The starting design is a 93-residue helical minibinder that rests its first and third helices against a plasmid stabilization protein from Hymenobacter.

Starting binder: MSKEEIERMKAEEVKEIMNDLMFELLDVKFEGKYKEDALEEFEKKFEELLEKIRNRAKELGASKAILEHALRDMREGYEAMKEALEEIKRAMQ

Target: MAKITFTLGARDDLHQLHEYLTQTSPAYAERLLDKIISRVDALHQFPQMGWTLPEAPGDQLLRELLEGSYRIIYEVLPNDRILILKIHHTSRPLPDLSQL

Predicted structure:
Amino acid sequence: MAKITFTLGARDDLHQLHEYLTQTSPAYAERLLDKIISRVDALHQFPQMGWTLPEAPGDQLLRELLEGSYRIIYEVLPNDRILILKIHHTSRPLPDLSQL
Amino acid sequence: MSKEEIERMKAEEVKEIMNDLMFELLDVKFEGKYKEDALEEFEKKFEELLEKIRNRAKELGASKAILEHALRDMREGYEAMKEALEEIKRAMQ
Repeated sequence: MAKITFTLGARDDLHQLHEYLTQTSPAYAERLLDKIISRVDALHQFPQMGWTLPEAPGDQLLRELLEGSYRIIYEVLPNDRILILKIHHTSRPLPDLSQL
Repeated sequence: MSKEEIERMKAEEVKEIMNDLMFELLDVKFEGKYKEDALEEFEKKFEELLEKIRNRAKELGASKAILEHALRDMREGYEAMKEALEEIKRAMQ
């Protein structure tokens, strides 16, 4: 099974999302984060299930899963490794992916 | 609205559809994981999902490029899932 690692940026994204949503509804915040983690858990067995992100050459290994309005951006690395790079709201432009 | 903006909106809709269909496929795979006919049922489901995304892309007026992207990614994910299922089945013998 693939080993999943969250970057510091992705961990920060989850923390900020949790803080933001808890201000409105702690129950909703918990449910949404659980759904996001459940989506990510599928990658343990199926790293290639996400939509590929065709950017500049060299970005063809980036992929995304969706949960509601959130994009989960990840990279499939050699030796059964997956790096979760960003959790991003779909209504906002993606940041420069070359800096993830 | 520009042609580029319209194409991005259609691509986003096709991406959402693909995302949901791939998780739908995953549910079938795990539900029938160790059954004798699990692989055949899995392949049948995938063929149904391919027809669904072709039909939805047609309804949306999605470009050939958008549909081809979705089909390529779905095929790759399916083949990886299928190989994993076959490996599990061999290990159970």

The binder's Val14, Lys15, Met18, His69 and Ala70 gather around Trp51 in a target loop, while its His69 and Asp73 hydrogen-bond to neighboring Thr52. Farther along, the first helix covers the target's Met49 and Phe46. All structures and outcomes here are computed predictions, untested by experiment. Each variant is built on and compared with the working design, the best binder so far.

## Positions 29 and 69

Binder Lys29 lies against target Phe46, and His69 touches target Trp51 while hydrogen-bonding to Thr52. Could arginine in place of Lys29, with valine in place of His69, boost binding?

No, the pair is predicted to reduce binding sharply. No reliable bound arrangement emerges. Valine cannot make histidine's side-chain hydrogen bonds, a plausible cause, though the arginine may contribute.

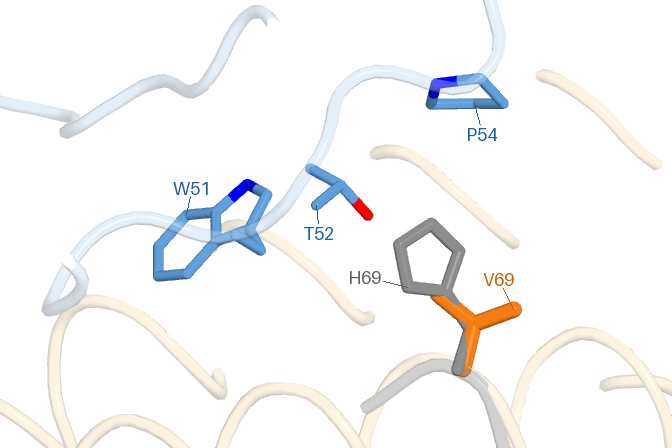
Valine (orange) in place of His69 (gray) is shown with target Trp51, Thr52 and Pro54 (blue). These views use one predicted model apiece and draw its polar contacts as dashes; the text counts only contacts that most of the models share.

## Positions 15 and 23

Binder Lys15 touches target Trp51 and Leu66 and forms a salt bridge with Glu64; binder Phe23 nestles among target Arg39, Ala42, Met49 and Leu65. Would arginine in place of Lys15 and tyrosine in place of Phe23 hurt binding?

Yes, they are predicted to hurt. Arginine keeps the bridge but loses Leu66. Tyrosine hydrogen-bonds to the Arg39 backbone but loses Leu65. The lost nonpolar packing may outweigh the new bond.

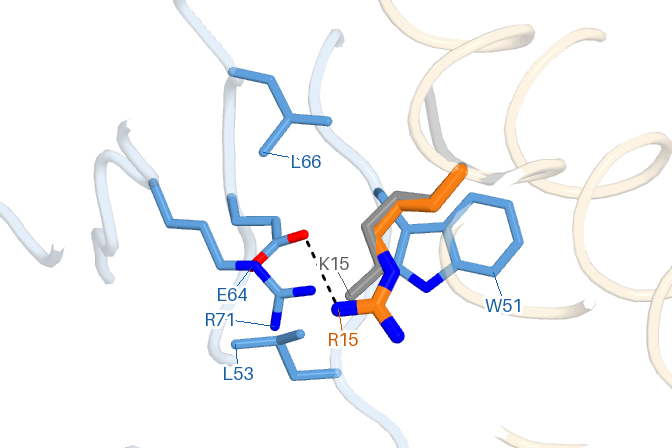
Arginine in place of Lys15 is shown with target Trp51, Leu53, Glu64, Leu66 and Arg71.

## Positions 73 and 76

Binder Asp73 hydrogen-bonds to target Thr52, while Glu76 touches target Gln48 and pairs with Arg63. With proline in place of Asp73 and lysine in place of Glu76, should the variant keep, gain or lose binding?

It is expected to lose a great deal, and no dependable complex is predicted. Proline disrupts helices and lacks aspartate's carboxylate, while lysine would face a positive arginine. Either could be responsible.

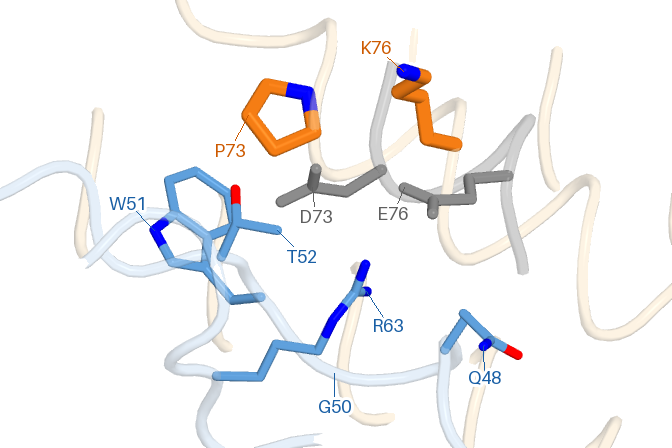
Proline at 73 and lysine at 76 are overlaid on the earlier pose, with target Gln48, Gly50, Trp51, Thr52 and Arg63.

## Position 14

Binder Val14 leans on target Trp51. With isoleucine in place of Val14, does the binder hold on any differently?

Yes, it is predicted to hold better. Isoleucine still meets Trp51, and its extra carbon probably fills the space beside the ring more snugly. This becomes the working design.

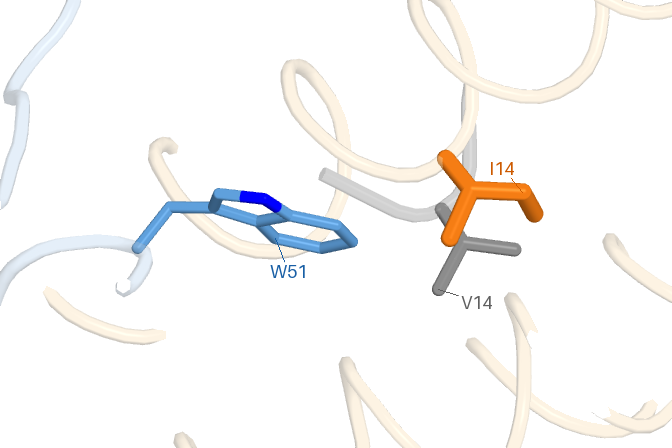
Isoleucine in place of Val14 appears beside target Trp51.

## Positions 23 and 26

Binder Phe23 reaches target Arg39, Ala42, Met49 and Leu65, and Leu26 covers target Phe46 and Met49. Could methionine in place of Phe23 and serine in place of Leu26 strengthen binding?

No, they are expected to weaken it greatly. Methionine misses Leu65, and serine retains only Phe46. Removing both a ring and a branched hydrocarbon probably leaves this greasy patch poorly covered.

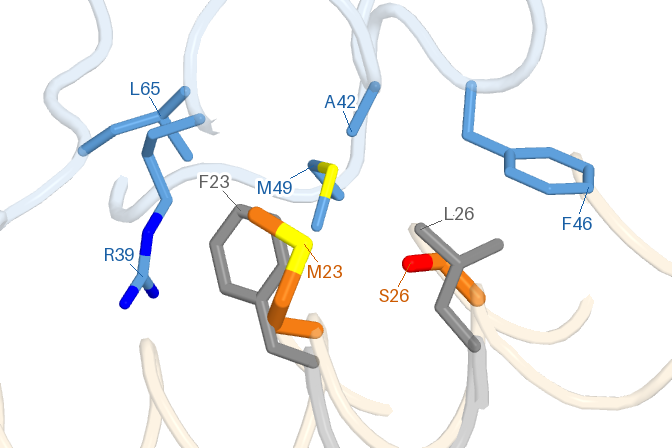
Methionine at 23 and serine at 26 appear with target Arg39, Ala42, Phe46, Met49 and Leu65.

## Position 15

Binder Lys15 still touches target Trp51 and Leu66 and pairs with Glu64, though it sits near the target's positive Arg71. Would isoleucine in place of Lys15 hurt?

Yes, weaker binding is predicted. Isoleucine touches only Trp51, and binder Ile14 loses its contact with that ring. Lysine's reach and charge both appear useful in this setting.

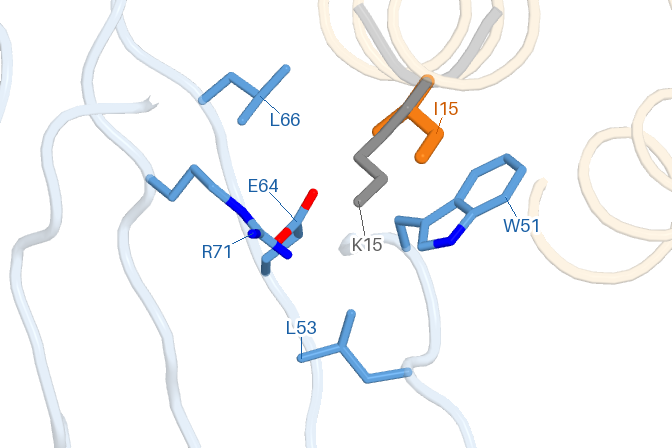
Isoleucine in place of Lys15 appears with target Trp51, Leu53, Glu64, Leu66 and Arg71.

## Positions 16 and 84

Binder Glu16 rests on target Leu66, and Ala84 on target Phe46. Is binding expected to hold, rise or fall with phenylalanine in place of Glu16 and glycine in place of Ala84?

It is predicted to fall. Phenylalanine adds target Gly68 and Arg92, but glycine loses Phe46, and binder Lys15 packs less extensively. Those losses, or glycine's tendency to loosen helices, may outweigh the additions.

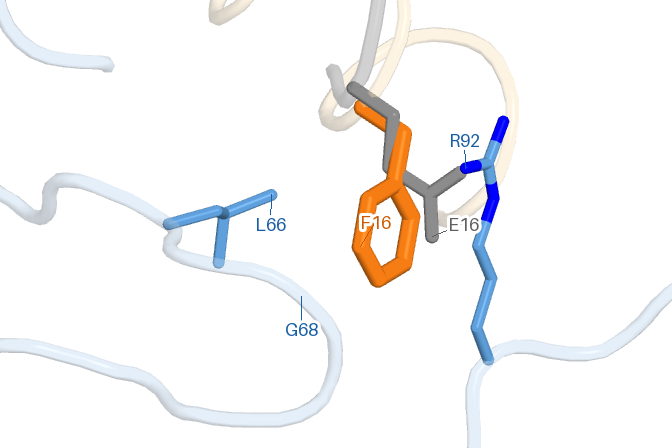
Phenylalanine in place of Glu16 is shown with target Leu66, Gly68 and Arg92.

## Positions 9 and 18

Binder Met9 has no lasting target contact, while Met18 lies on target Trp51. Does the grip change with tyrosine in place of Met9 and histidine in place of Met18?

Yes, the predicted grip improves, and both mutations are carried forward. Tyrosine finds no steady partner, and histidine stays on Trp51. Ring-against-ring packing may help, but the contacts do not explain the gain, and neither mutation is tested alone.

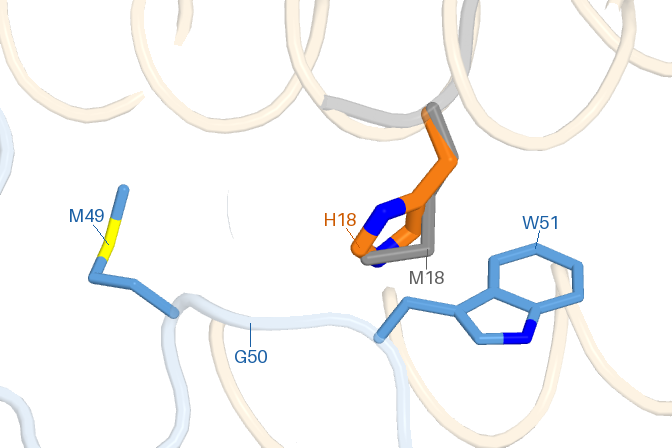
Histidine in place of Met18 appears with target Met49, Gly50 and Trp51.

## Position 64

Binder Lys64 sits on the third helix, clear of the target. Could glutamate in place of Lys64 raise affinity?

No, predicted binding stays level. Glutamate also makes no contact, so the reversed charge is probably too distant to matter. The working design keeps lysine.

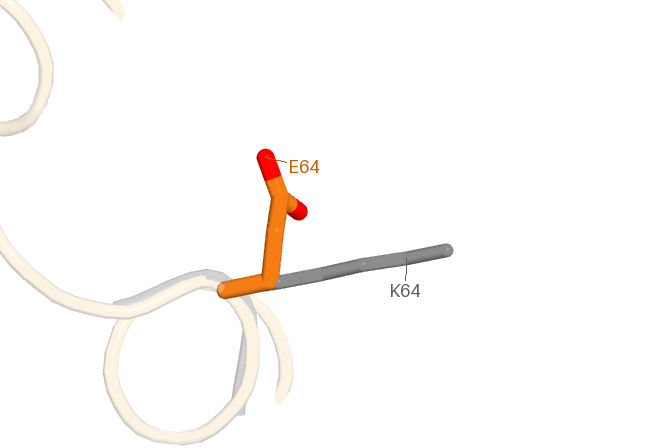
Glutamate in place of Lys64 is shown with no target residue close enough to draw.

## Positions 29 and 32

Binder Lys29 touches target Phe46, and Gly32 has no regular partner on the target. Would tyrosine in place of Lys29 and valine in place of Gly32 harm binding?

No, they are actually predicted to help, and both join the working design. Tyrosine keeps Phe46 and adds a hydrogen bond to target Gln45, while valine stays off the interface and may steady the helix. Either could supply the gain. Elsewhere, binder Lys15 loses its salt bridge to target Glu64.

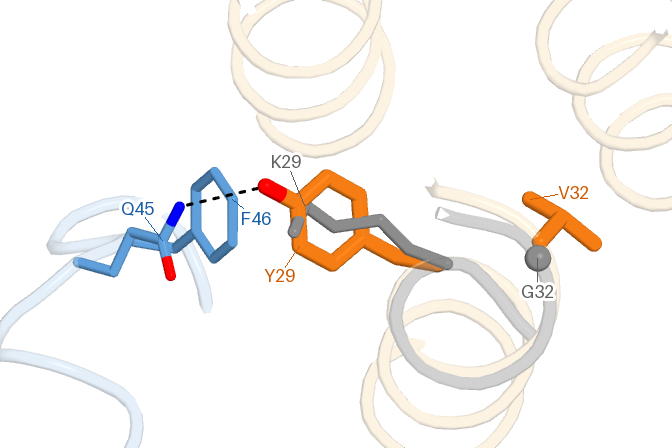
Tyrosine at 29 and valine at 32 are shown with target Gln45 and Phe46.

## Positions 18 and 69

Binder His18 and His69 both touch target Trp51, and His69 hydrogen-bonds to target Thr52. Should a variant with leucine in place of His18 and isoleucine in place of His69 keep, gain or lose binding?

It is expected to lose heavily. Both replacements still touch Trp51, but position 69 no longer bonds to Thr52. Together with the earlier valine variant, this suggests that the loop needs a polar partner, although His69 is never changed alone.

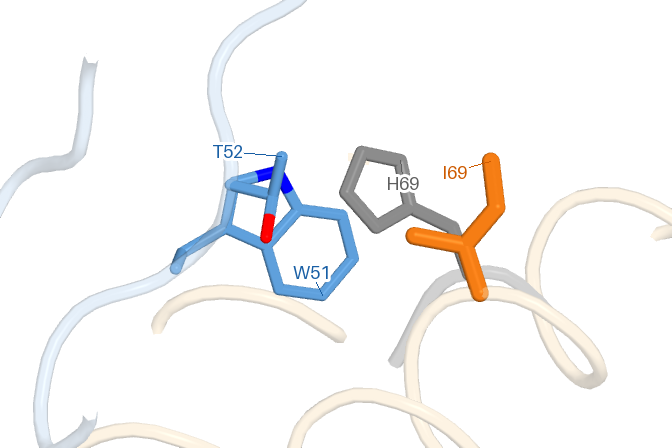
Isoleucine in place of His69 appears with target Trp51 and Thr52.

## Position 6

Binder Ile6 makes no sustained contact with the target. With asparagine in place of Ile6, does the binder hold on differently?

Not really; predicted binding is about the same. Asparagine finds no partner either, suggesting that this position lies outside the interface. Isoleucine stays.

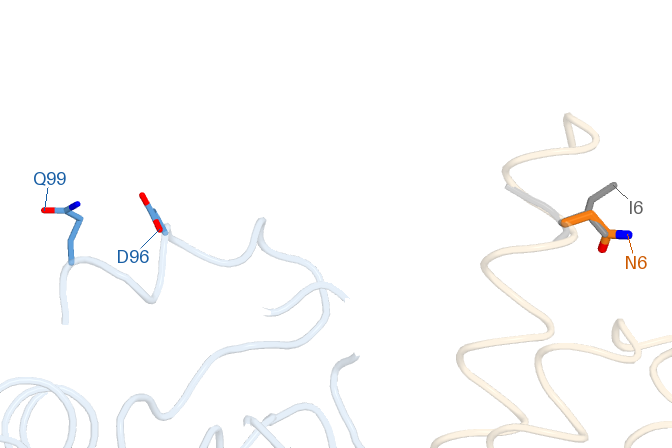
Asparagine in place of Ile6 is shown with target Asp96 and Gln99.

## Position 13

Binder Glu13 also lacks a steady target contact. Could leucine in place of Glu13 boost binding?

No, binding is expected to stay level, and the mutation is left behind. Leucine does not engage the target, so its nonpolar surface presumably has nothing there to bury against.

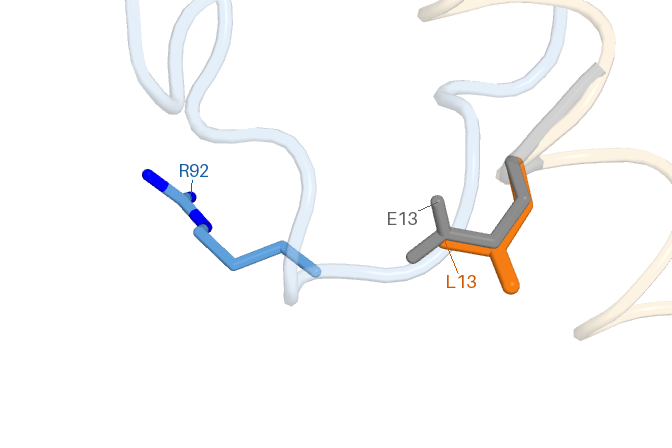
Leucine in place of Glu13 appears with target Arg92.

## Positions 23 and 70

Binder Phe23 sits among target Arg39, Ala42, Met49 and Leu65, and Ala70 abuts target Trp51. Would methionine in place of Phe23 and serine in place of Ala70 hurt?

Yes, binding is predicted to suffer. Methionine keeps only Arg39, while serine still touches Trp51. Again a flexible chain seems a poor substitute for the ring, though serine's polarity may also cost something.

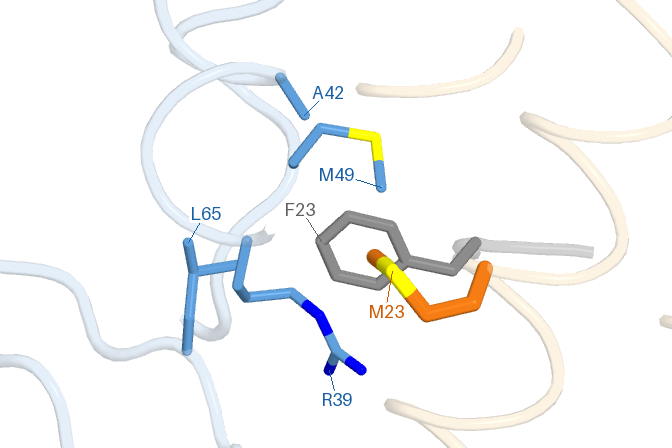
Methionine in place of Phe23 appears with target Arg39, Ala42, Met49 and Leu65.

## Positions 16 and 80

Binder Glu16 touches target Leu66, and Ala80 grazes target Phe46 and Gln48. Is binding kept, gained or lost with arginine in place of both Glu16 and Ala80?

The variant is predicted to keep it. Arg16 rests on Leu66 and Arg80 on Gln48, without new salt bridges. The Leu66 contact probably uses the side chain's hydrocarbon stem, whichever charge it carries. Neither mutation is adopted.

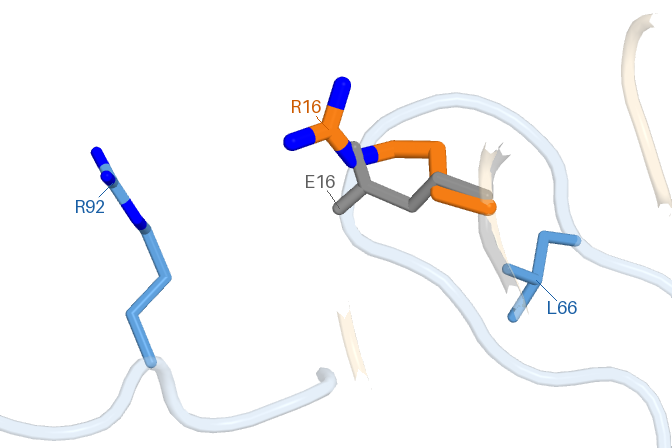
Arginine in place of Glu16 is shown with target Leu66 and Arg92.

## Positions 9 and 12

Binder Tyr9 brushes target Pro93, and Glu12 forms a salt bridge with target Arg71. Does the hold change with arginine in place of Tyr9 and glutamine in place of Glu12?

Not really; the predicted hold is much as before, so the working design stands. Arginine makes no lasting contact, and glutamine only skims target Leu66 and Thr90. The lost bridge apparently contributes little.

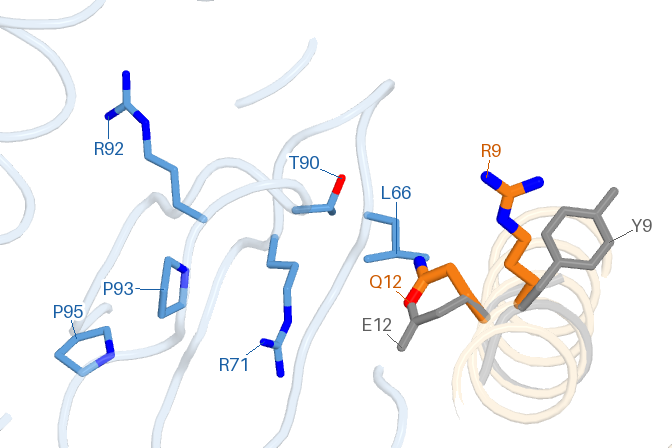
Arginine at 9 and glutamine at 12 appear with target Leu66, Arg71, Thr90, Arg92, Pro93 and Pro95.

## Position 15 again

Binder Lys15 now touches only Trp51 on the target, with the target's Arg71 nearby. Could isoleucine in place of Lys15 boost binding here?

No, modelled binding stays level, and lysine remains. Isoleucine preserves the Trp51 contact. The same mutation probably cost more earlier because lysine then had contacts with target Glu64 and Leu66 to lose.

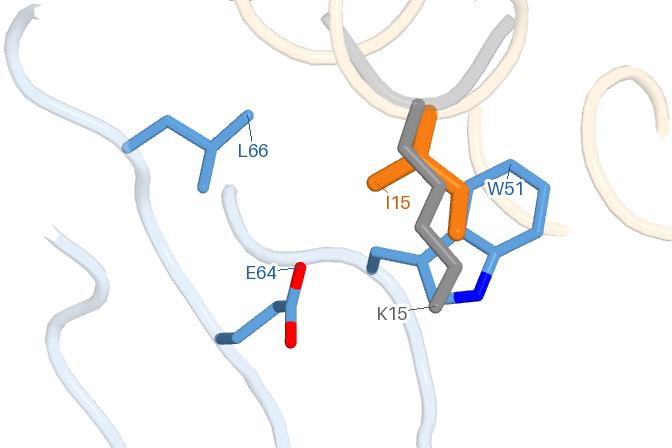
Isoleucine in place of Lys15 is shown with target Trp51, Glu64 and Leu66.

## The resulting design

The best design carries Tyr9, Ile14, His18, Tyr29 and Val32. It is predicted to bind far better than the starting design, through a confidently modelled interface.

Final binder: MSKEEIERYKAEEIKEIHNDLMFELLDVYFEVKYKEDALEEFEKKFEELLEKIRNRAKELGASKAILEHALRDMREGYEAMKEALEEIKRAMQ

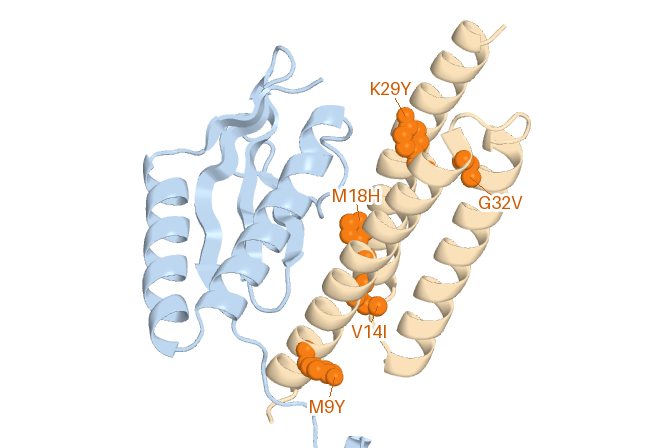
The whole complex shows the target in pale blue and the binder in pale orange, with changed side chains as orange spheres.

The predictions favor a binder that surrounds target Trp51 and supplies hydrogen bonds to Thr52. On the binder, that means isoleucine at 14, histidine at 69, aspartate at 73 and possibly histidine at 18. Across the target's Phe46, Met49 and Leu65, they favor phenylalanine at binder position 23 and leucine at 26, probably with tyrosine at 29 reaching target Gln45. An acidic residue at 76, opposite target Arg63, also looks worth keeping.

They argue against aliphatic residues at 69, methionine or tyrosine at 23, serine at 26 or 70, and new proline or glycine in the third helix, although each warning comes from paired mutations. Binder positions 6, 13 and 64 tolerate the changes tried, while the value of lysine at 15 seems to depend on which target residues it can reach.